How does a helix hold on to the open face of a beta sheet? Our target, a DUF4115 domain-containing protein from Streptomyces, offers strands that mix an exposed tryptophan and valines with charged side chains, bordered by glycine-containing loops. A binder has to cover the greasy parts while giving the polar groups something in return for the water they lose. All the structures and outcomes here come from computation, and none has been measured.

Here is the target: GGSAPTNSAAPSKPATPNKPNPSDSAIAGVPADKVTVKLTAEGGQSWVSAQDHNGRLIEEGVLREGDSKTFSDSRRIDLVLGNAGAIKLFVNGKEVKNVGTSGAVQRLSYTKGDPEAG

And here is our starting point, a helical minibinder of 82 residues: MSEEEKEELRELIASAFAVITKIADKAEKKDKGAEEFTKELFEEFEKVLEEVEKLENEDIKKAKERIKSFEKFAEDVLKELS

The predicted pose of the binder on its target:
């Protein structure tokens, strides 16, 4: 098993999305008029809170290793992660790299135009 | 309960989870036997979350205090491992 934490230690800067590579993600066929976020926990577990554009909680809980959750909204999805290093993140069918480190709180916000090429 | 207080509570929960994760990372690198300790710590956190869930609809201030108290305990543990 991959029990070692990710040790790609970047300076404390905001996560910058790598060039996303479109893949056969579970979000294939995502509606064009919504933002859709998929989270998968790999190498660990994470607290996850997802809110819609009105700030209303869509769901919260522990995302256990190997599990996935998908959220959609007409305008914006806001996320709070309690162990960002365990999260594999897809936004609108594109993977977002470097979400965070193990044991890091991460606050992310995505709209229909995300992720931007960065 | 206001949406701002709910947001604060969600942030506190995420923060406490992050501290536990740091404990687990440090403890497991230090001692193979630490897996049982960290498992128990996550289980205690889950019990705290059940208490917080019940409190948040009745007394959000107590819910926030409960999770803050747990996080302080966790931070003290993390300091001892550092």

The binder's first helix lies across the site, with some support from the second. Each design modifies the parent sequence, meaning the best one so far.

## Design 1: S69E and F73Y

We begin on the binder's third helix with S69E and F73Y, where neither original residue keeps contact with the target. The pair makes for a far better predicted binder and gives us a new parent sequence. The new side chains don't engage the target either, so contacts cannot explain the gain.

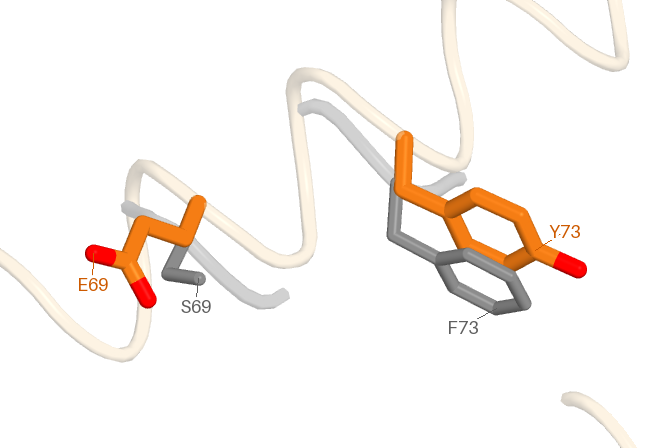
S69E and F73Y, with old side chains gray and new ones orange; target residues, blue in close-ups, are too distant to appear here. Dashes in these pictures mark polar contacts in a single prediction; the text counts only contacts that most of the models share.

## Design 2: I13E and K22A

Now take I13E and K22A. Binder I13 rests against target W47, and binder K22 against target G103. The thing to know about this pair is that it greatly weakens the predicted interaction. The binder can no longer be placed reliably. A glutamate at 13 might be repelled by the target's nearby E60, though trimming K22 could also matter.

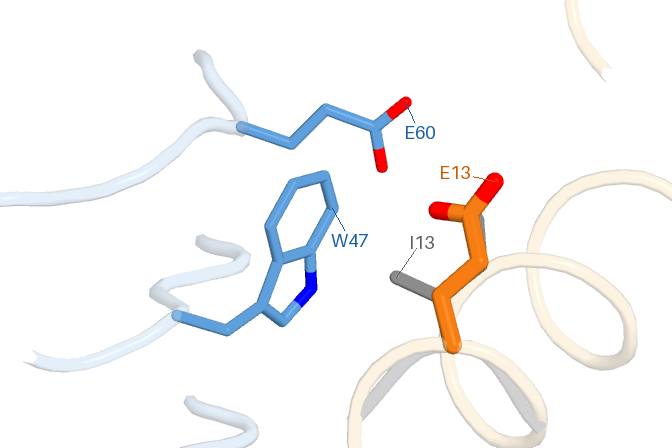
I13E laid onto the earlier design's pose, beside target W47 and E60.

## Design 3: F17Y and A18S

Next come F17Y and A18S. The binder's F17 nestles among target Q45, S46, W47, V62, G82 and N83, while its A18 makes a backbone-to-backbone hydrogen bond with G82. Honestly, this mutant looks like a big step backward in the predictions. No dependable binding arrangement emerges. Each change adds a hydroxyl, which may lack room or a partner in such close quarters.

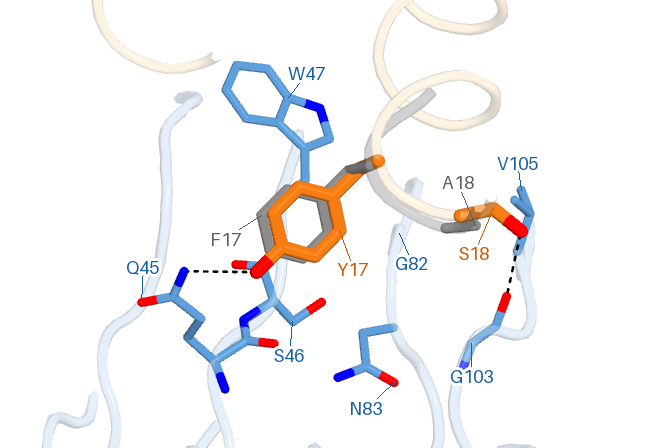
F17Y and A18S among target residues including W47, G82, N83 and G103.

## Design 4: E11R and D25G

E11R and D25G replace two binder acids: E11 touches target V80 and forms a salt bridge with R107, and D25 hydrogen-bonds to target S102. Compared with the parent sequence, this design is predicted to reduce affinity sharply. Its position on the target becomes uncertain. Arginine facing arginine is a plausible cause, as is glycine removing a hydrogen bond and loosening the helix.

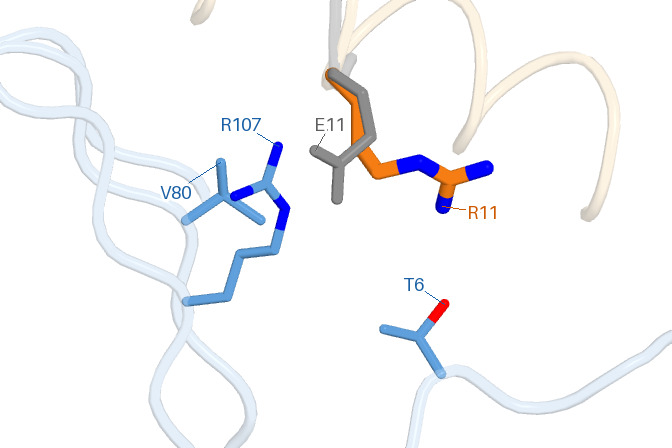
E11R laid onto the earlier design's pose, with target T6, V80 and R107.

## Design 5: A24G and K61Q

A24G sits in the first helix and K61Q in the third, both at positions without lasting target contact. Against the target, they make for a better predicted binder, and both join the parent sequence. G24 and Q61 pick up no steady contacts, so the interface leaves this result unexplained.

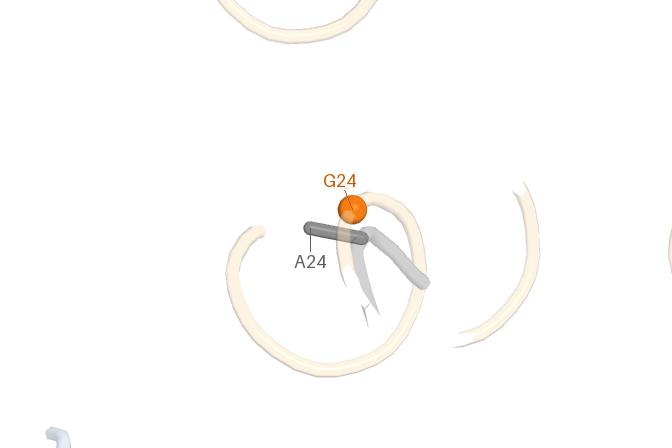
A24G, with no target residue near enough to draw.

## Design 6: A18L and K22Q

With A18L and K22Q we come to two binder residues that lean on target G103, with A18 also bonded to the backbone of target G82. What to know here is that the modelled interaction gets much weaker. No convincing placement is found. Backbones must come close to hydrogen-bond, and leucine may wedge them apart, although we can't separate its effect from that of K22Q.

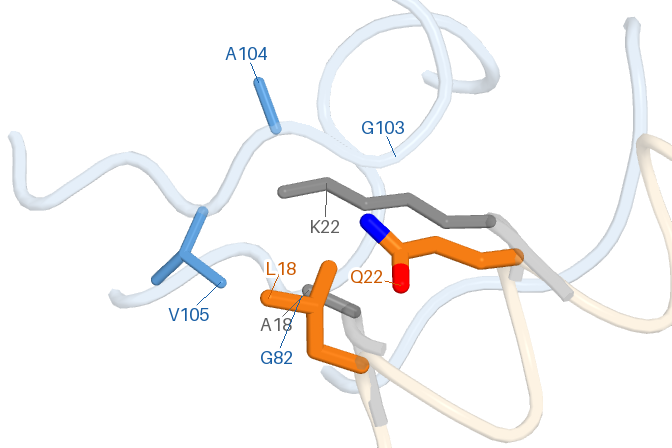
A18L and K22Q beside target G82, G103, A104 and V105.

## Design 7: T21V and F42K

Consider T21V and F42K. Binder T21 lies against target N83 and G103, while F42, on the second helix, only grazes target Q45. Frankly, the computed result looks like a step backward. V21 and K42 keep those same neighbours, so the contacts offer no clear answer. Perhaps threonine's hydroxyl suits this polar patch, or perhaps phenylalanine helps hold the binder's helices together.

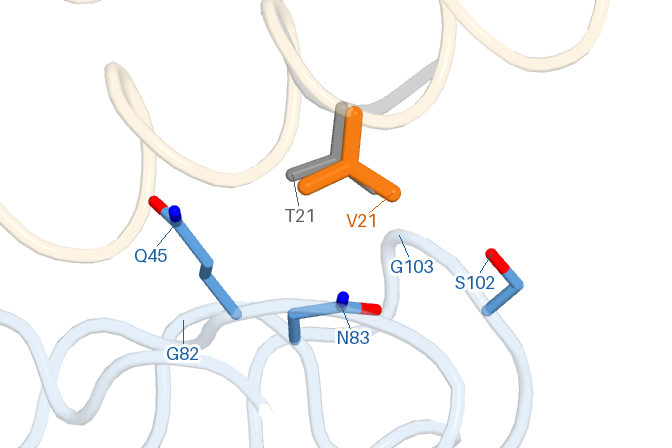
T21V with target residues including N83, S102 and G103.

## Design 8: F17K and F42H

F17K and F42H replace two binder phenylalanines, one seated beside target W47 and V62, the other brushing target Q45. Relative to the parent sequence, affinity is predicted to fall steeply. The binder finds no well-defined position. Lysine at 17 would put a charge where a flat, nonpolar ring covered the target, making it the likelier culprit.

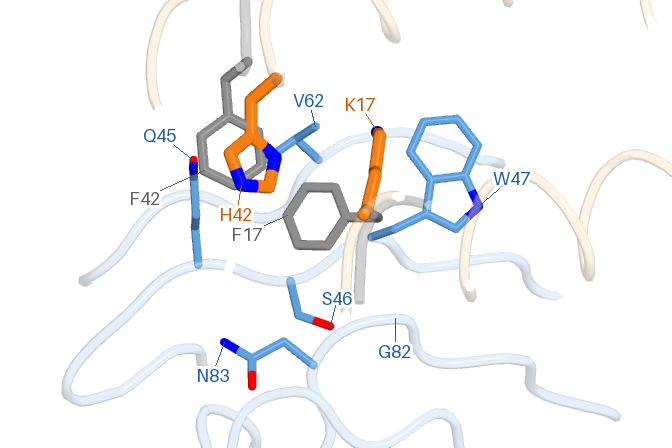
F17K and F42H laid onto the earlier design's pose, near target Q45, W47, V62 and N83.

## Design 9: E11D and E46K

E11D and E46K each involve a salt bridge: binder E11 lies along target R107 and pairs with it, and binder E46 pairs with target R64. Together the changes make for a far worse predicted binder. D11 keeps its bridge but loses the packing, K46 has no steady partner, and binder R10 now touches target L57. The shorter acid, the positive charge near R64, or both could be responsible.

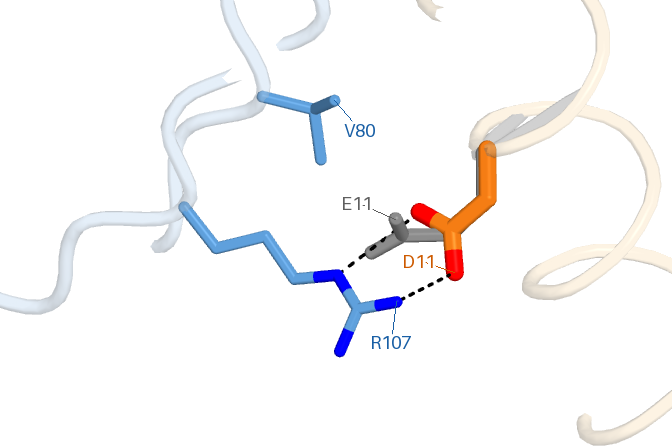
E11D with target V80 and R107.

## Design 10: E11Q and I13Y

Now we make E11Q, again at the partner of target R107, and I13Y, at the neighbour of target W47. The point about this pair is that it substantially weakens the predicted interaction. Yet Q11 still rests on R107, Y13 reaches both W47 and target E60, and binder F45 now meets W47 too. Added contact is no guarantee of a better design. The bulky tyrosine may disturb the fit, but the cause is unclear.

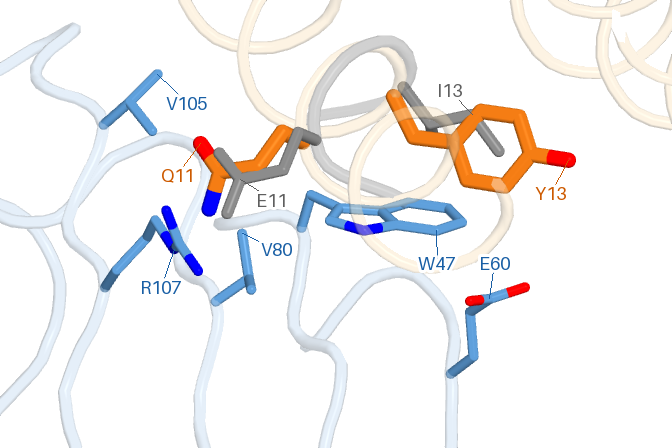
E11Q and I13Y with target residues including W47, E60 and R107.

## Design 11: S15R and F17K

Here S15R accompanies F17K. Binder S15 just skims target V105, and F17 occupies its niche by target W47. Honestly, the prediction looks like a major setback. The complex has no trustworthy arrangement. Both designs carrying F17K behave this way, which points toward the loss of the ring, though neither tests it alone.

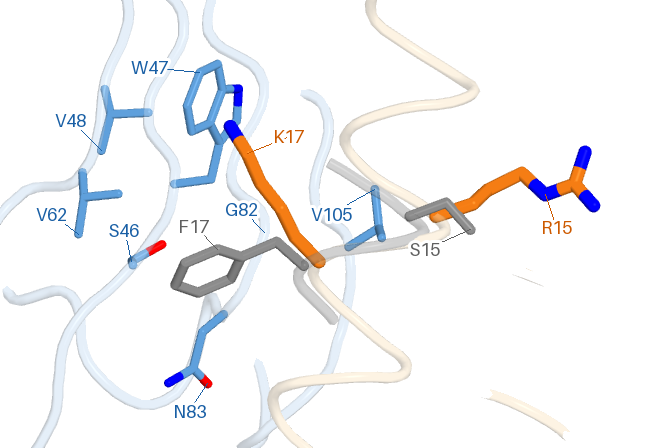
F17K and S15R laid onto the earlier design's pose, near target W47, V62, G82 and V105.

## Design 12: F17Y and E65N

F17Y alters that same ring beside target W47, this time with E65N, at a third-helix position that has no regular target contact. Compared with the parent sequence, expected affinity is much lower. Again the binder cannot be placed with confidence. With the companion change outside the interface, suspicion falls on tyrosine: even one added hydroxyl may be too much for this niche.

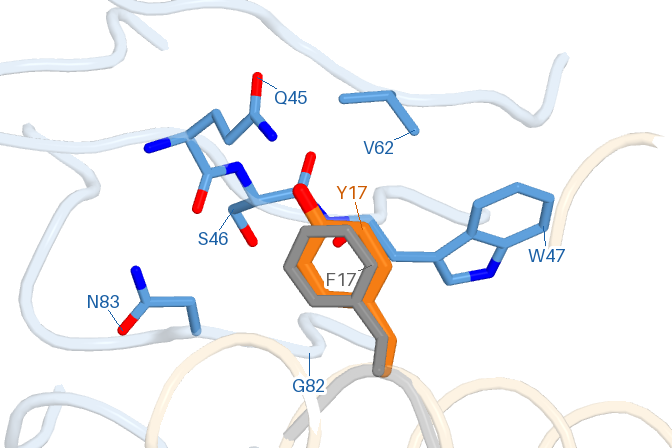
F17Y surrounded by target Q45, S46, W47, V62, G82 and N83.

## Design 13: E11W and A14Y

Next are E11W and A14Y. Binder E11 pairs with target R107, and binder A14 lightly touches target W47, V80, L81, G82 and V105. Against the target, the two aromatics make for a much worse modelled binder. No clear binding mode remains. A14 faces directly onto the target, so a large ring there probably has nowhere to go, and the tryptophan may add to the crowding.

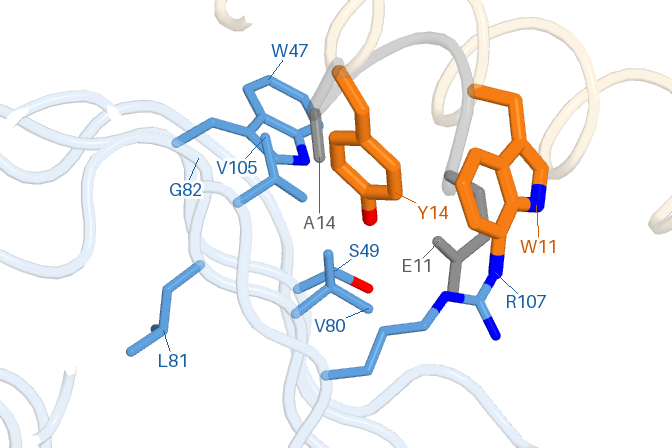
A14Y and E11W with target residues including W47, V80, V105 and R107.

## Design 14: A14T and T21H

A14T revisits that alanine over target V80 and G82, while T21H replaces the threonine against target N83 and G103. The thing to know is that predicted binding weakens greatly. The binder's placement is unresolved. Both changes add bulk close to the target's backbone, and either might lift the helix away.

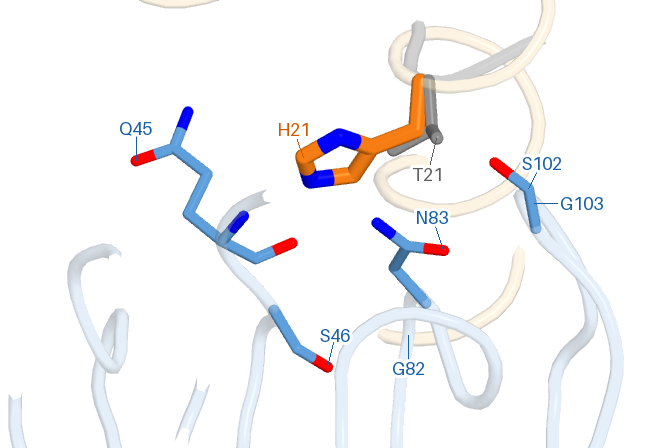
T21H laid onto the earlier design's pose, near target Q45, N83, S102 and G103.

## Design 15: R10Y and D25S

R10Y and D25S lie at opposite ends of the binding stretch. In the parent sequence, R10 touches target Q51 and hydrogen-bonds to the backbone of target G55, and D25 bonds to target S102. Frankly, this mutant looks like a large predicted loss. We get no reliable picture of the complex. Tyrosine cannot reproduce arginine's hydrogen bonding and serine has less reach than aspartate, so either end may lose its anchor.

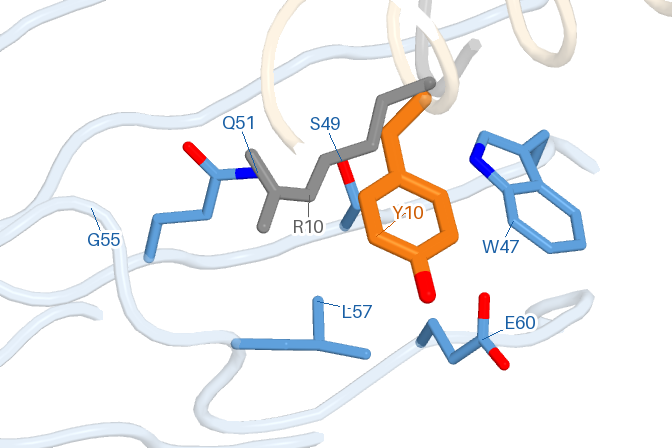
R10Y with target residues including S49, Q51, G55 and L57.

## Design 16: I13K and E58S

Now take I13K and E58S. Binder I13 rests on target W47, and E58 sits in a binder loop without steady target contact. Compared with the parent sequence, the pair is predicted to enhance affinity, and we carry both forward.

K13 still lies against W47 and adds a salt bridge with target E60, while S58 stays uninvolved. Binder R10 gains hydrogen bonds to target S49 and Q51, and binder A18 loses its touch on target G103. Lysine plausibly does two jobs, covering the tryptophan with its carbon chain and meeting the acid with its tip, though E58S may contribute.

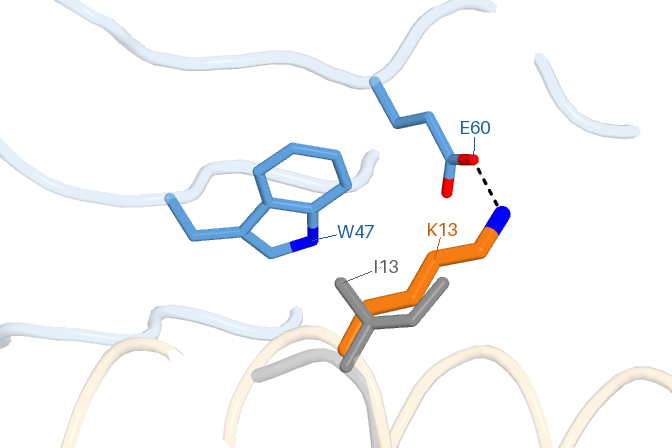
I13K beside target W47 and E60.

## Design 17: E11N and E43N

E11N changes the salt-bridge partner of target R107, and E43N a second-helix residue with no lasting target contact. They make for an essentially unchanged predicted binder, so the parent sequence stays. N11 hydrogen-bonds to R107, and N43 remains out of contact. That hydrogen bond may be an adequate substitute for the salt bridge.

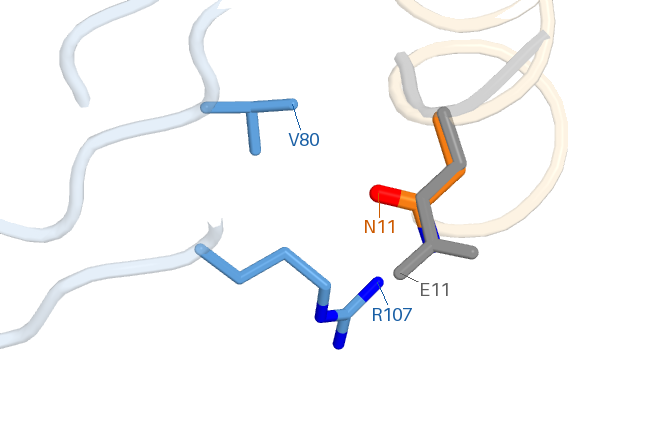
E11N with target V80 and R107.

## What this target wants

The best overall is design 16, which carries I13K, A24G, E58S, K61Q, S69E and F73Y. It has a confidently modelled interface and is predicted to bind far better than the start.

Here is its sequence: MSEEEKEELRELKASAFAVITKIGDKAEKKDKGAEEFTKELFEEFEKVLEEVEKLENSDIQKAKERIKEFEKYAEDVLKELS

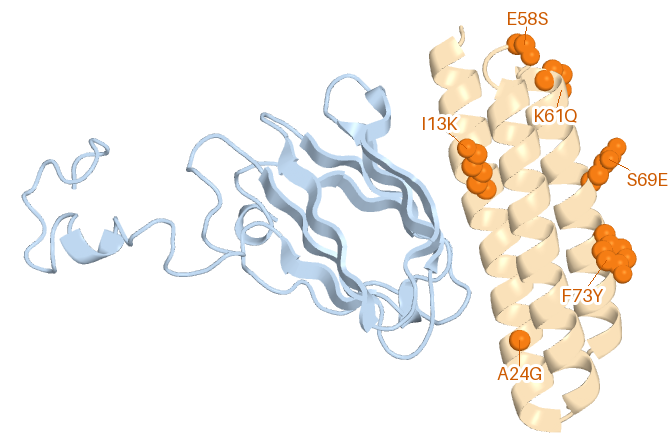
The final complex, with the target pale blue, the binder pale orange and side chains that differ from the start as orange spheres.

Because the changes come in pairs, our lessons about single positions are inferences. The predictions favor a first helix that sits close to the target, with phenylalanine at 17 beside target W47 and small alanines at 14 and 18, where the helix approaches target G82. Every design with tyrosine or lysine at 17, or a larger residue at 14 or 18, fares far worse.

Around that centre, the predictions favor matched polar partners: arginine at 10 for target S49, Q51 and the D78 backbone, and lysine at 13, in preference to glutamate or tyrosine, for target W47 and E60. At 11, glutamate or asparagine suits target R107, while designs with aspartate, glutamine, arginine or tryptophan do poorly, possibly through their companion changes. The predictions also favor keeping binder T21, K22 and D25 against the target loops bearing N83, S102 and G103, with the untested L49 lending support at W47.

Finally, they favor looking beyond the contact surface, since the largest predicted gain comes from S69E with F73Y, and neither holds on to the target at all.